Interviewer: Which surface of the target does the binder cover?

Designer: A stretch of sheet and the neighbouring helices on a glutaredoxin from Desulfofustis. The binder is a nanobody, numbered sequentially along its chain. All structures and binding changes here come from computation, not from observation.

Interviewer: The target is: MTDKKVSLLVLSTCLQCKALMELLKTHEIDYDVTHVDLMPKDERSELFKKMAPYNEKKAFPVIFIGDKAIIGFQRKLIMEELGVNQ

And the starting nanobody is: QVQLVESGGGLVQPGGSLRLSCAASGFSSKNKNIGWYRQAPGKQRELVARFISVGLTLYADSVKGRFTISGDNAKNTVYLQMNSLKPEDTAVYYCNALALDERNPDTIIQYWGQGTQVTVSS

Predicted structure:
């Protein structure tokens, strides 16, 4: 299993976000998750400012594996970074 | 029952340092985002820091470069390291948790600790 921290930014109604979380659960990957659409408004605004350099379109899900960010549910790339089924 | 317990507050001289701790218990899920707010006398409660992930933390402009939040959301303890303290930092500091409501998953519940007093005075 990977030693890297796995963190997600998701929207509560996003189907691709749910699919990503099911993929991680299936492979027993520990992760934490932030539901961006449910954050306090001022905190959400600050988050979008911090994301802008790499996620200008505000696409979700965002998955962090260690210090690498992957935008969207890119299954193959995510599995490669996690070292799963390689 | 959900509890957030702050510790580490106290009296310190300007330029000094303090480390606050927030211990969380009683959550049914590890899925929560812990942060710090503060309230000075006669002022509204304001965000100090929010821990989202290792590479992604939020800070109020007034504390950037001086305060550091650490820990992670899966662990039940989050810290606020406060350096280069100023009299303007005097406030009650509150631990805050944002947790998804398991019964109504489109809803976040906010939980608040009792607060810990930080006083910066010569």
């Amino acid at each position: 299993m990977t030693d890297k921290k796995v963190s997600l930014l998701v929207l509560s109604t996003c189907l691709q976000c749910k699919a990503l979380m099911e993929l991680l659960k299936t492979h027993e990957i520990d992760y934490d998750v932030t539901h961006v659409d449910l954050m306090p408004k001022d905190e959400r605004s600050e988050l979008f400012k911090k994301m802008a350099p790499y996620n200008e379109k505000k696409a979700f899900p965002v998955i962090f594996i260690g210090d690498k960010a992957i935008i969207g549910f890119q299954r193959k790339l995510i599995m490669e970074e996690l070292g799963v089924n390689q | 029952q959900v509890q957030l317990v702050e510790s580490g507050g106290g009296l310190v001289q300007p330029g000094g340092s303090l480390r606050l701790s927030c211990a969380a218990s009683g959550f049914s899920s590890k899925n929560k985002n812990i942060g710090w707010y503060r309230q000075a006398p006669g002022k509204q409660r304001e965000l100090v820091a929010r821990f989202i992930s290792v590479g992604l933390t939020l800070y109020a402009d007034s504390v950037k470069g001086r305060f550091t939040i650490s820990g992670d959301n899966a662990k039940n303890t989050v810290y606020l390291q406060m350096n280069s303290l100023k009299p303007e930092d005097t406030a009650v500091y509150y631990c805050n948790a944002l947790a998804l409501d398991e019964r109504n998953p489109d809803t976040i519940i906010q939980y608040w600790g009792q607060g810990t007093q930080v006083t910066v005075s010569s």

Each step mutates the baseline, the best design so far. The binder's K32, in CDR1, has no steady target contact. If we make K32->D, do we lose affinity?

Designer: Yes, predicted affinity falls. The aspartate grazes the target's D32, so like charges may repel, even though the binder's N33 gains a hydrogen bond to the backbone of target V33. We keep the lysine.

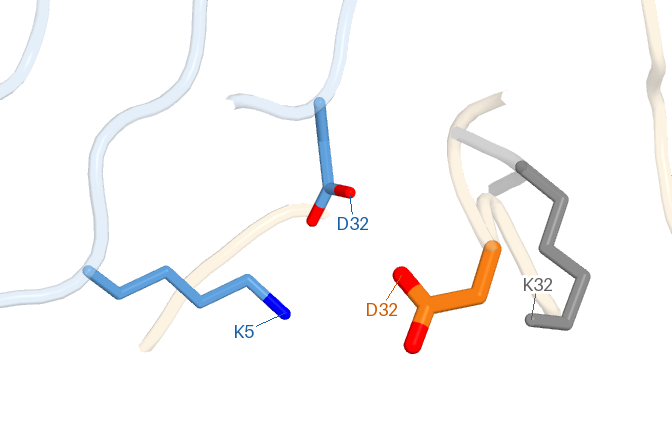
K32->D near target K5 and D32, with the old side chain in gray, the new in orange and target residues in blue. In every panel, a dashed line is a polar contact in that particular model; the text counts only contacts that most of the models share.

Interviewer: In CDR2, the binder's S53 just brushes target S7. How's binding affected by S53->N?

Designer: Positively, in the prediction. Asparagine rests against the target's S7 and F64, probably because its extra length reaches a part of the sheet that serine hardly can. This becomes the baseline.

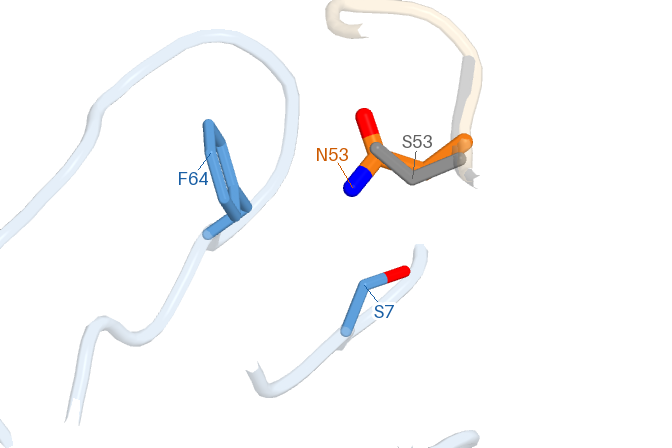
S53->N with target S7 and F64.

Interviewer: In CDR3, T107 skims the target's L38 and I108 sits against it. Is binding gained or reduced with T107->K + I108->L?

Designer: Neither; it's predicted to be about unchanged. Lysine also only skims L38, and leucine preserves the hydrophobic contact. The baseline stays.

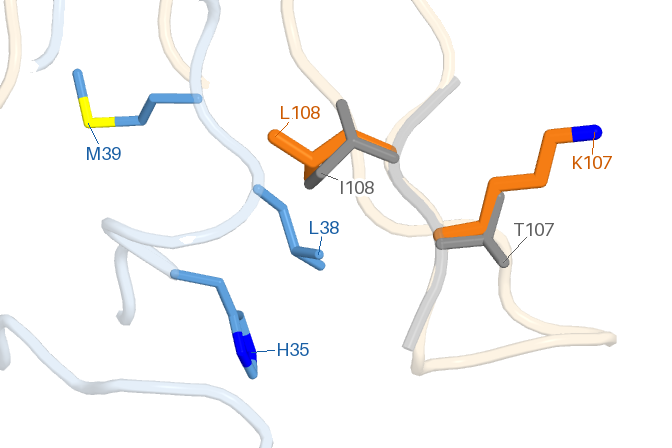
T107->K + I108->L with target H35, L38 and M39.

Interviewer: With N53 in place, the binder's K32 still lacks a steady partner. Will K32->D let the binder engage the target more strongly?

Designer: No, far less strongly, as modelled. The aspartate has no steady partner either, so contacts don't explain the loss. We drop it.

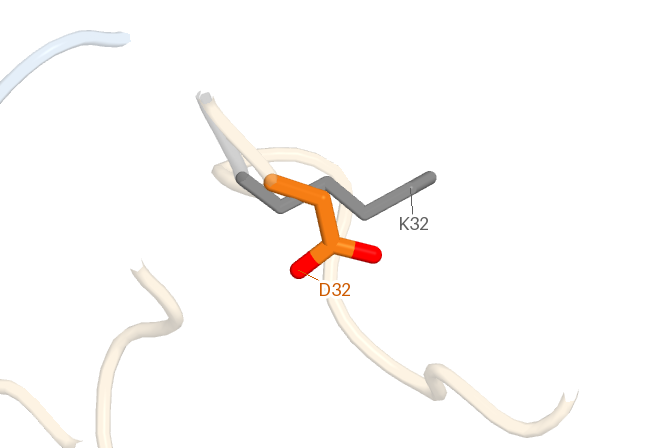
K32->D, with no target residue close enough to draw.

Interviewer: In CDR2, R50 forms a salt bridge with target E43, and Y59 grazes target E46. If we make R50->K + Y59->F, do we lose affinity?

Designer: Yes, predicted affinity falls sharply. Lysine still bridges to E43 and phenylalanine still grazes E46. But the binder's K30 loses a salt bridge to target D30, and its N31 leaves target V33, so CDR1 may shift. Neither mutation can be singled out, and neither is kept.

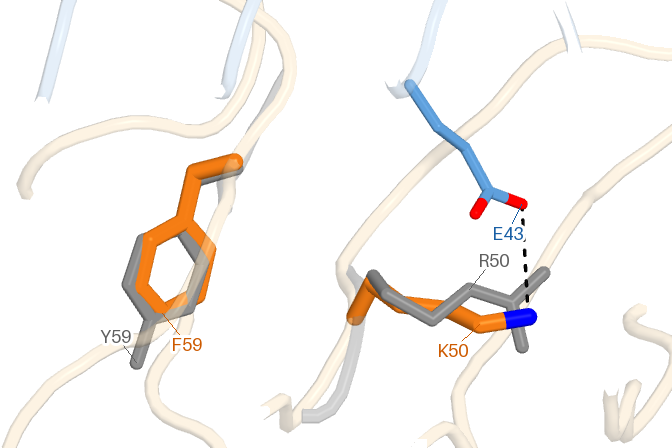
R50->K + Y59->F with target E43.

Interviewer: V54 and G55, also in CDR2, make no lasting target contact. How's binding affected by V54->P + G55->L?

Designer: Positively, by the prediction. Leucine lies against the target's F64 and D67, and the binder's N53 gains a hydrogen bond to target S7, although the K30 salt bridge goes. Leucine plausibly covers the aromatic ring, while proline, with no steady contact, may stiffen the loop. They share the credit and enter the baseline together.

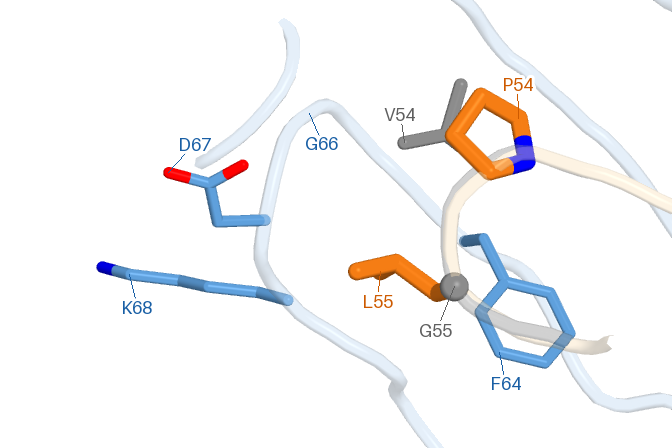
V54->P + G55->L with target F64, G66, D67 and K68.

Interviewer: The binder's K32 remains unpartnered, and its D106 in CDR3 brushes target L38. Is binding gained or reduced with K32->D + D106->H?

Designer: Reduced, in the model. Histidine only grazes the target's S12, T13 and L38, while the new aspartate sits near the like-charged target D32. Given its earlier losses, K32->D is the likelier cause. We keep neither.

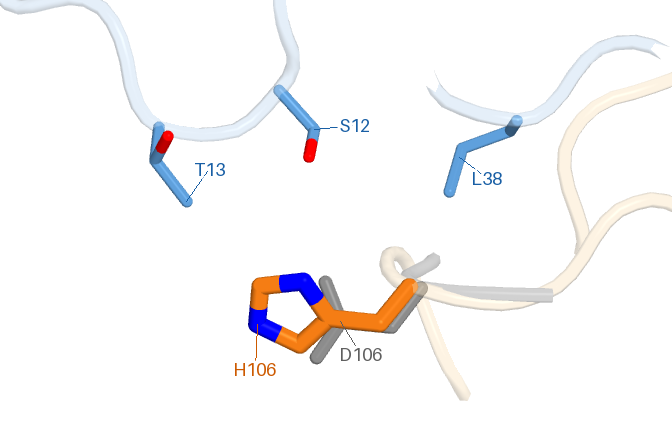
D106->H with target S12, T13 and L38.

Interviewer: On this baseline, T107 still skims target L38 and I108 leans on it. Will T107->K + I108->L let the binder engage the target more strongly?

Designer: No, about as strongly, by the computation. Both contacts persist, suggesting that the CDR2 mutations haven't altered what this spot accepts. The baseline stands.

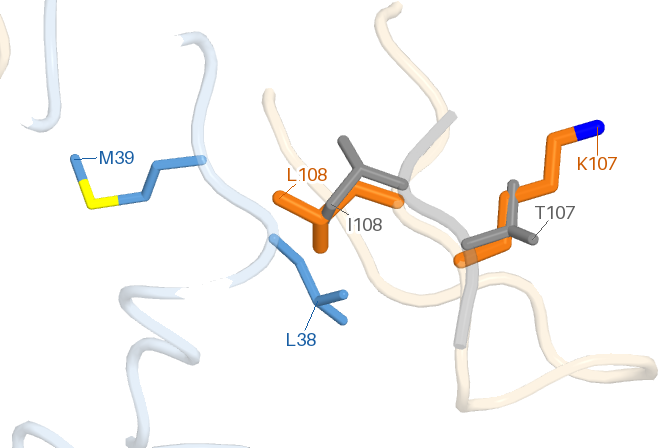
T107->K + I108->L with target L38 and M39.

Interviewer: The binder's K30, in CDR1, now has no steady contact. If we make K30->H, do we lose affinity?

Designer: No, predicted affinity is kept. Histidine merely brushes the target's D32, so probably little is given up or added. It isn't carried forward.

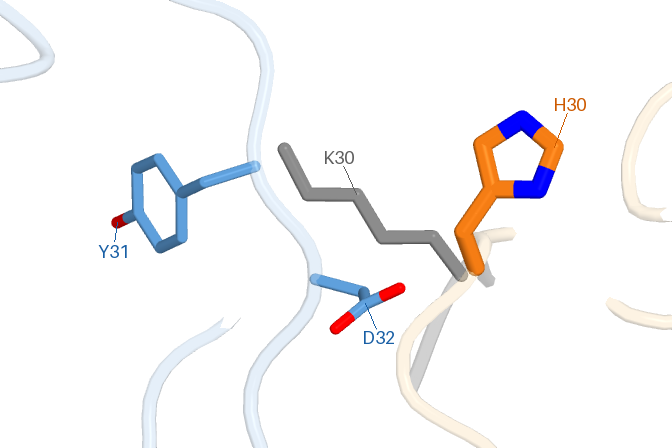
K30->H with target Y31 and D32.

Interviewer: Take the binder's unpartnered K32 together with I108, which meets target L38. How's binding affected by K32->D + I108->L?

Designer: Negatively, as predicted here. Leucine holds the L38 contact and has been tolerated before, which points to the aspartate. That makes no steady contact, so the mechanism remains unclear. Both are dropped.

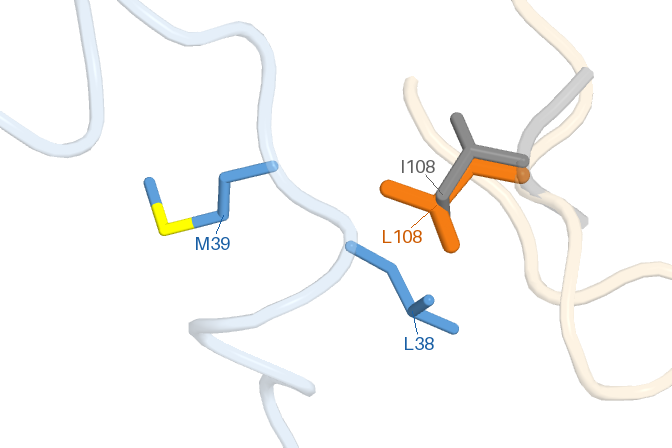
I108->L with target L38 and M39.

Interviewer: L56 in CDR2 nestles among the target's L9, L47, K50 and F64. Is binding gained or reduced with L56->Y?

Designer: Reduced, according to the model. Tyrosine keeps those neighbours and adds a hydrogen bond to the backbone of target L47, but the binder's N53 loses its bond to S7. The larger ring may fit this largely hydrophobic pocket less well and displace the loop. Leucine stays.

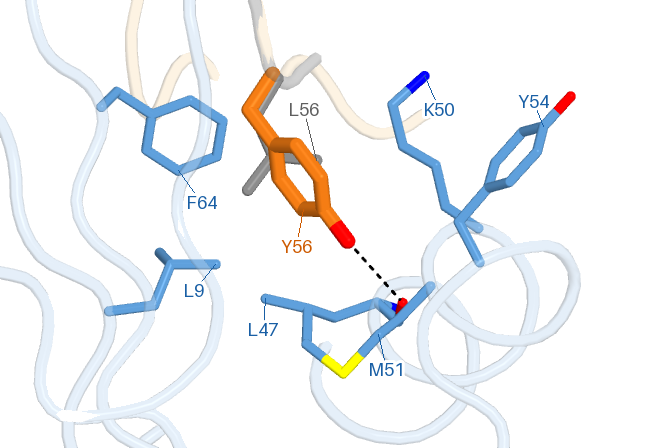
L56->Y with target L9, L47, K50, M51, Y54 and F64.

Interviewer: L58 in CDR2 lies along the target's helical E43, E46 and L47, and L98 in CDR3 rests on target P40. Will L58->Y + L98->F let the binder engage the target more strongly?

Designer: No, predicted binding is much weaker. Tyrosine retains only E46, phenylalanine trades P40 for glancing contacts with M39 and E43, and the N53 hydrogen bond goes. One or both rings may be too bulky to seat against the target. We keep both leucines.

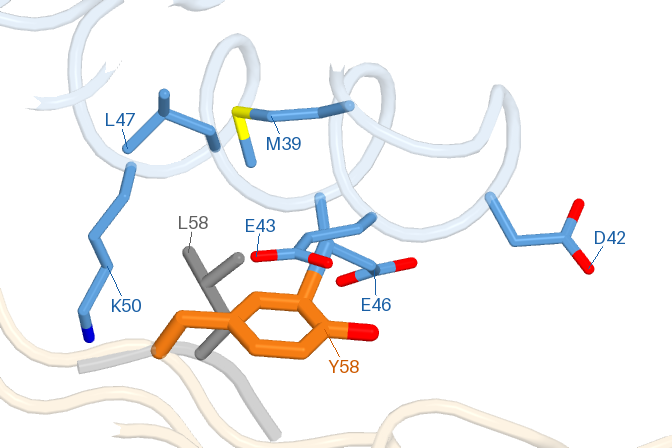
L58->Y with target M39, D42, E43, E46, L47 and K50.

Interviewer: The binder's I108 sits against target L38, and its Q110 grazes target P40. If we make I108->T + Q110->L, do we lose affinity?

Designer: Yes, computed affinity falls. Both contacts remain, and the binder's L98 even gains target M39. Smaller, more polar threonine may cover L38 less well, but the two effects aren't separated. Neither is adopted.

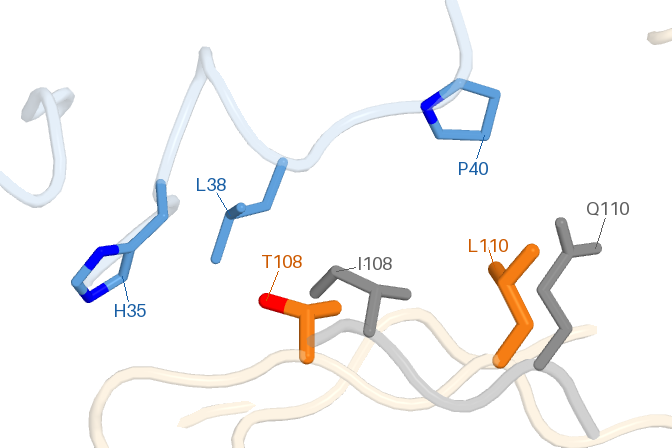
I108->T + Q110->L with target H35, L38 and P40.

Interviewer: Consider that contact between I108 and target L38 by itself. How's binding affected by I108->L?

Designer: It isn't, really, in the prediction. Leucine meets L38 too, so either branched hydrophobic side chain seems to serve. Isoleucine stays.

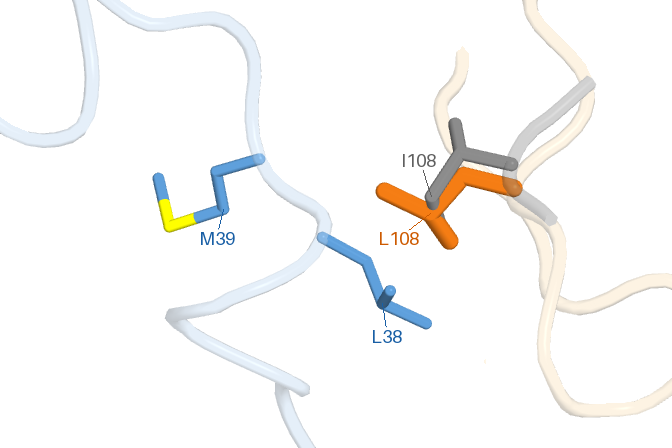
I108->L with target L38 and M39.

Interviewer: I52 in CDR2 lightly touches the target's L9, T34, M39 and L47, and L56 occupies the pocket of L9, L47, K50 and F64. Is binding gained or reduced with I52->M + L56->K?

Designer: Greatly reduced, as modelled, and the binder's placement is too uncertain to read contacts. Putting a charge among hydrophobic residues, next to the target's K50, is a plausible cause, though methionine may contribute. Both are discarded.

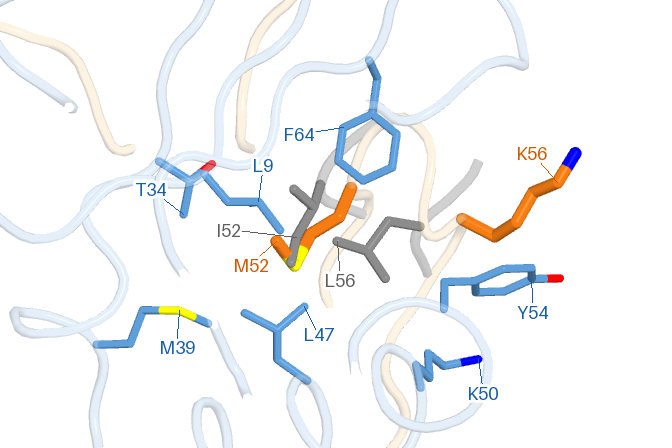
I52->M + L56->K with target L9, T34, M39, L47, K50, Y54 and F64.

Interviewer: N33 in CDR1 hydrogen-bonds to target T34, and R50 pairs with target E43. Will N33->S + R50->K let the binder engage the target more strongly?

Designer: No, less strongly, by the prediction. Lysine keeps the salt bridge, but serine loses T34, perhaps because it's too short. The N53 hydrogen bond also goes, while the binder's K30 regains target D30. Either mutation could be responsible, and we take neither.

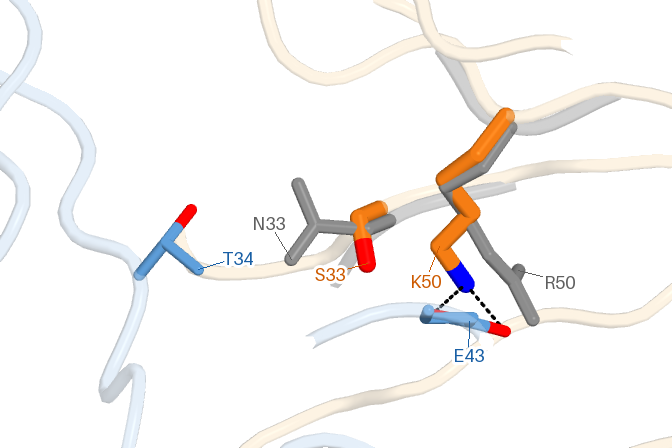
N33->S + R50->K with target T34 and E43.

Interviewer: T57 in CDR2 makes a backbone hydrogen bond to the target's K50. If we make T57->S, do we lose affinity?

Designer: No, modelled affinity is kept. The bond survives, presumably because it doesn't need threonine's methyl group. The binder's K30 bridges to target D30, and N33 and R50 settle against target T34 and E43, with no clear benefit. Threonine stays.

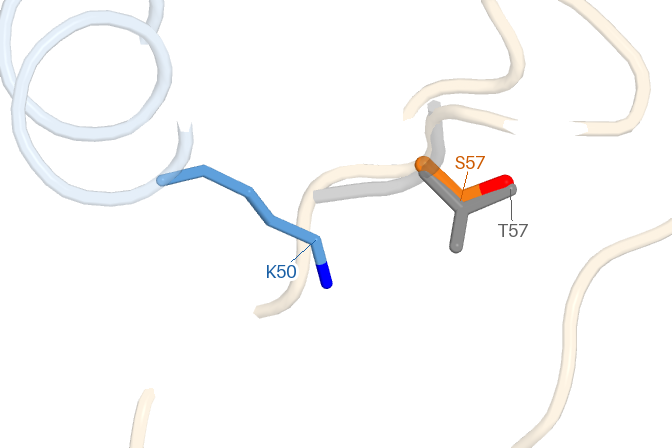
T57->S with target K50.

Interviewer: The binder's D106 only brushes target L38. How's binding affected by D106->G?

Designer: Hardly at all, in the model. Glycine brushes L38 as well, suggesting that this side chain contributes little. The baseline is unchanged.

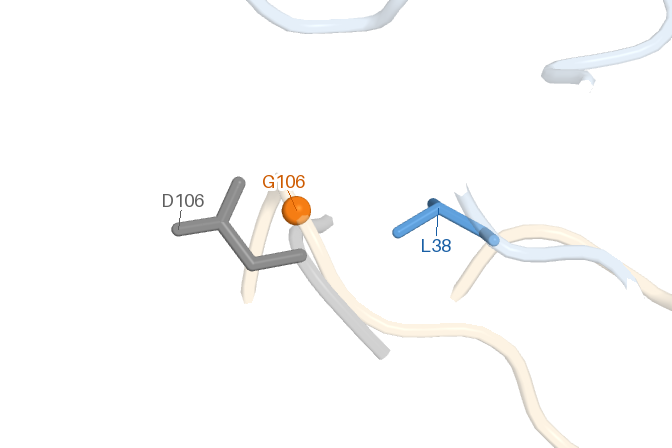
D106->G with target L38.

Interviewer: Which design comes out best overall?

Designer: The one carrying S53->N + V54->P + G55->L. It's predicted to bind far better than the start, with a confidently modelled interface: QVQLVESGGGLVQPGGSLRLSCAASGFSSKNKNIGWYRQAPGKQRELVARFINPLLTLYADSVKGRFTISGDNAKNTVYLQMNSLKPEDTAVYYCNALALDERNPDTIIQYWGQGTQVTVSS

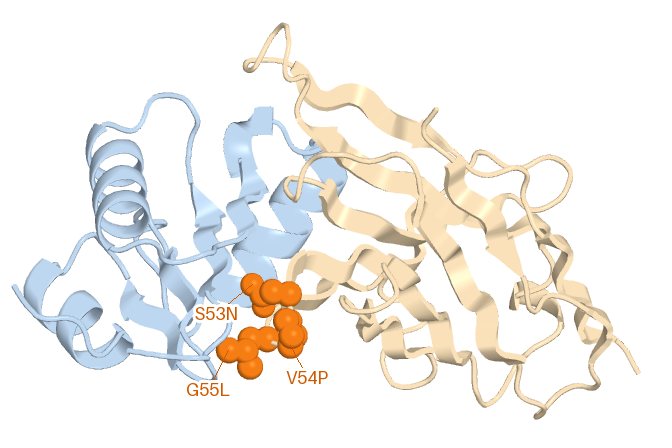
The final complex, with the target pale blue, the binder pale orange and side chains that differ from the start as orange spheres.

Interviewer: So what does this target want from a binder?

Designer: The predictions favor a CDR2 that covers the patch around the target's F64. That means asparagine at binder position 53 to hydrogen-bond with target S7, proline and leucine at 54 and 55, and leucine at 56 in the hydrophobic pocket.

On the target's acidic helix, they favor hydrogen-bonding and positive partners: the binder's Y37 and R50 for E43, and its K64 for E46, with the binder's L47 and L58 lying alongside. The binder's N33 bonds to target T34. In CDR3, L98 and L100 cover target P40 and H35, and isoleucine or leucine at 108 covers L38.

Binder positions 30, 57, 106 and 107 tolerate the substitutions tried. The predictions argue against aspartate at 32 and tyrosine at 56. With less certainty, since they appear only in pairs, they also disfavor lysine at 50 or 56, serine at 33, threonine at 108 and aromatic rings at 58 and 98.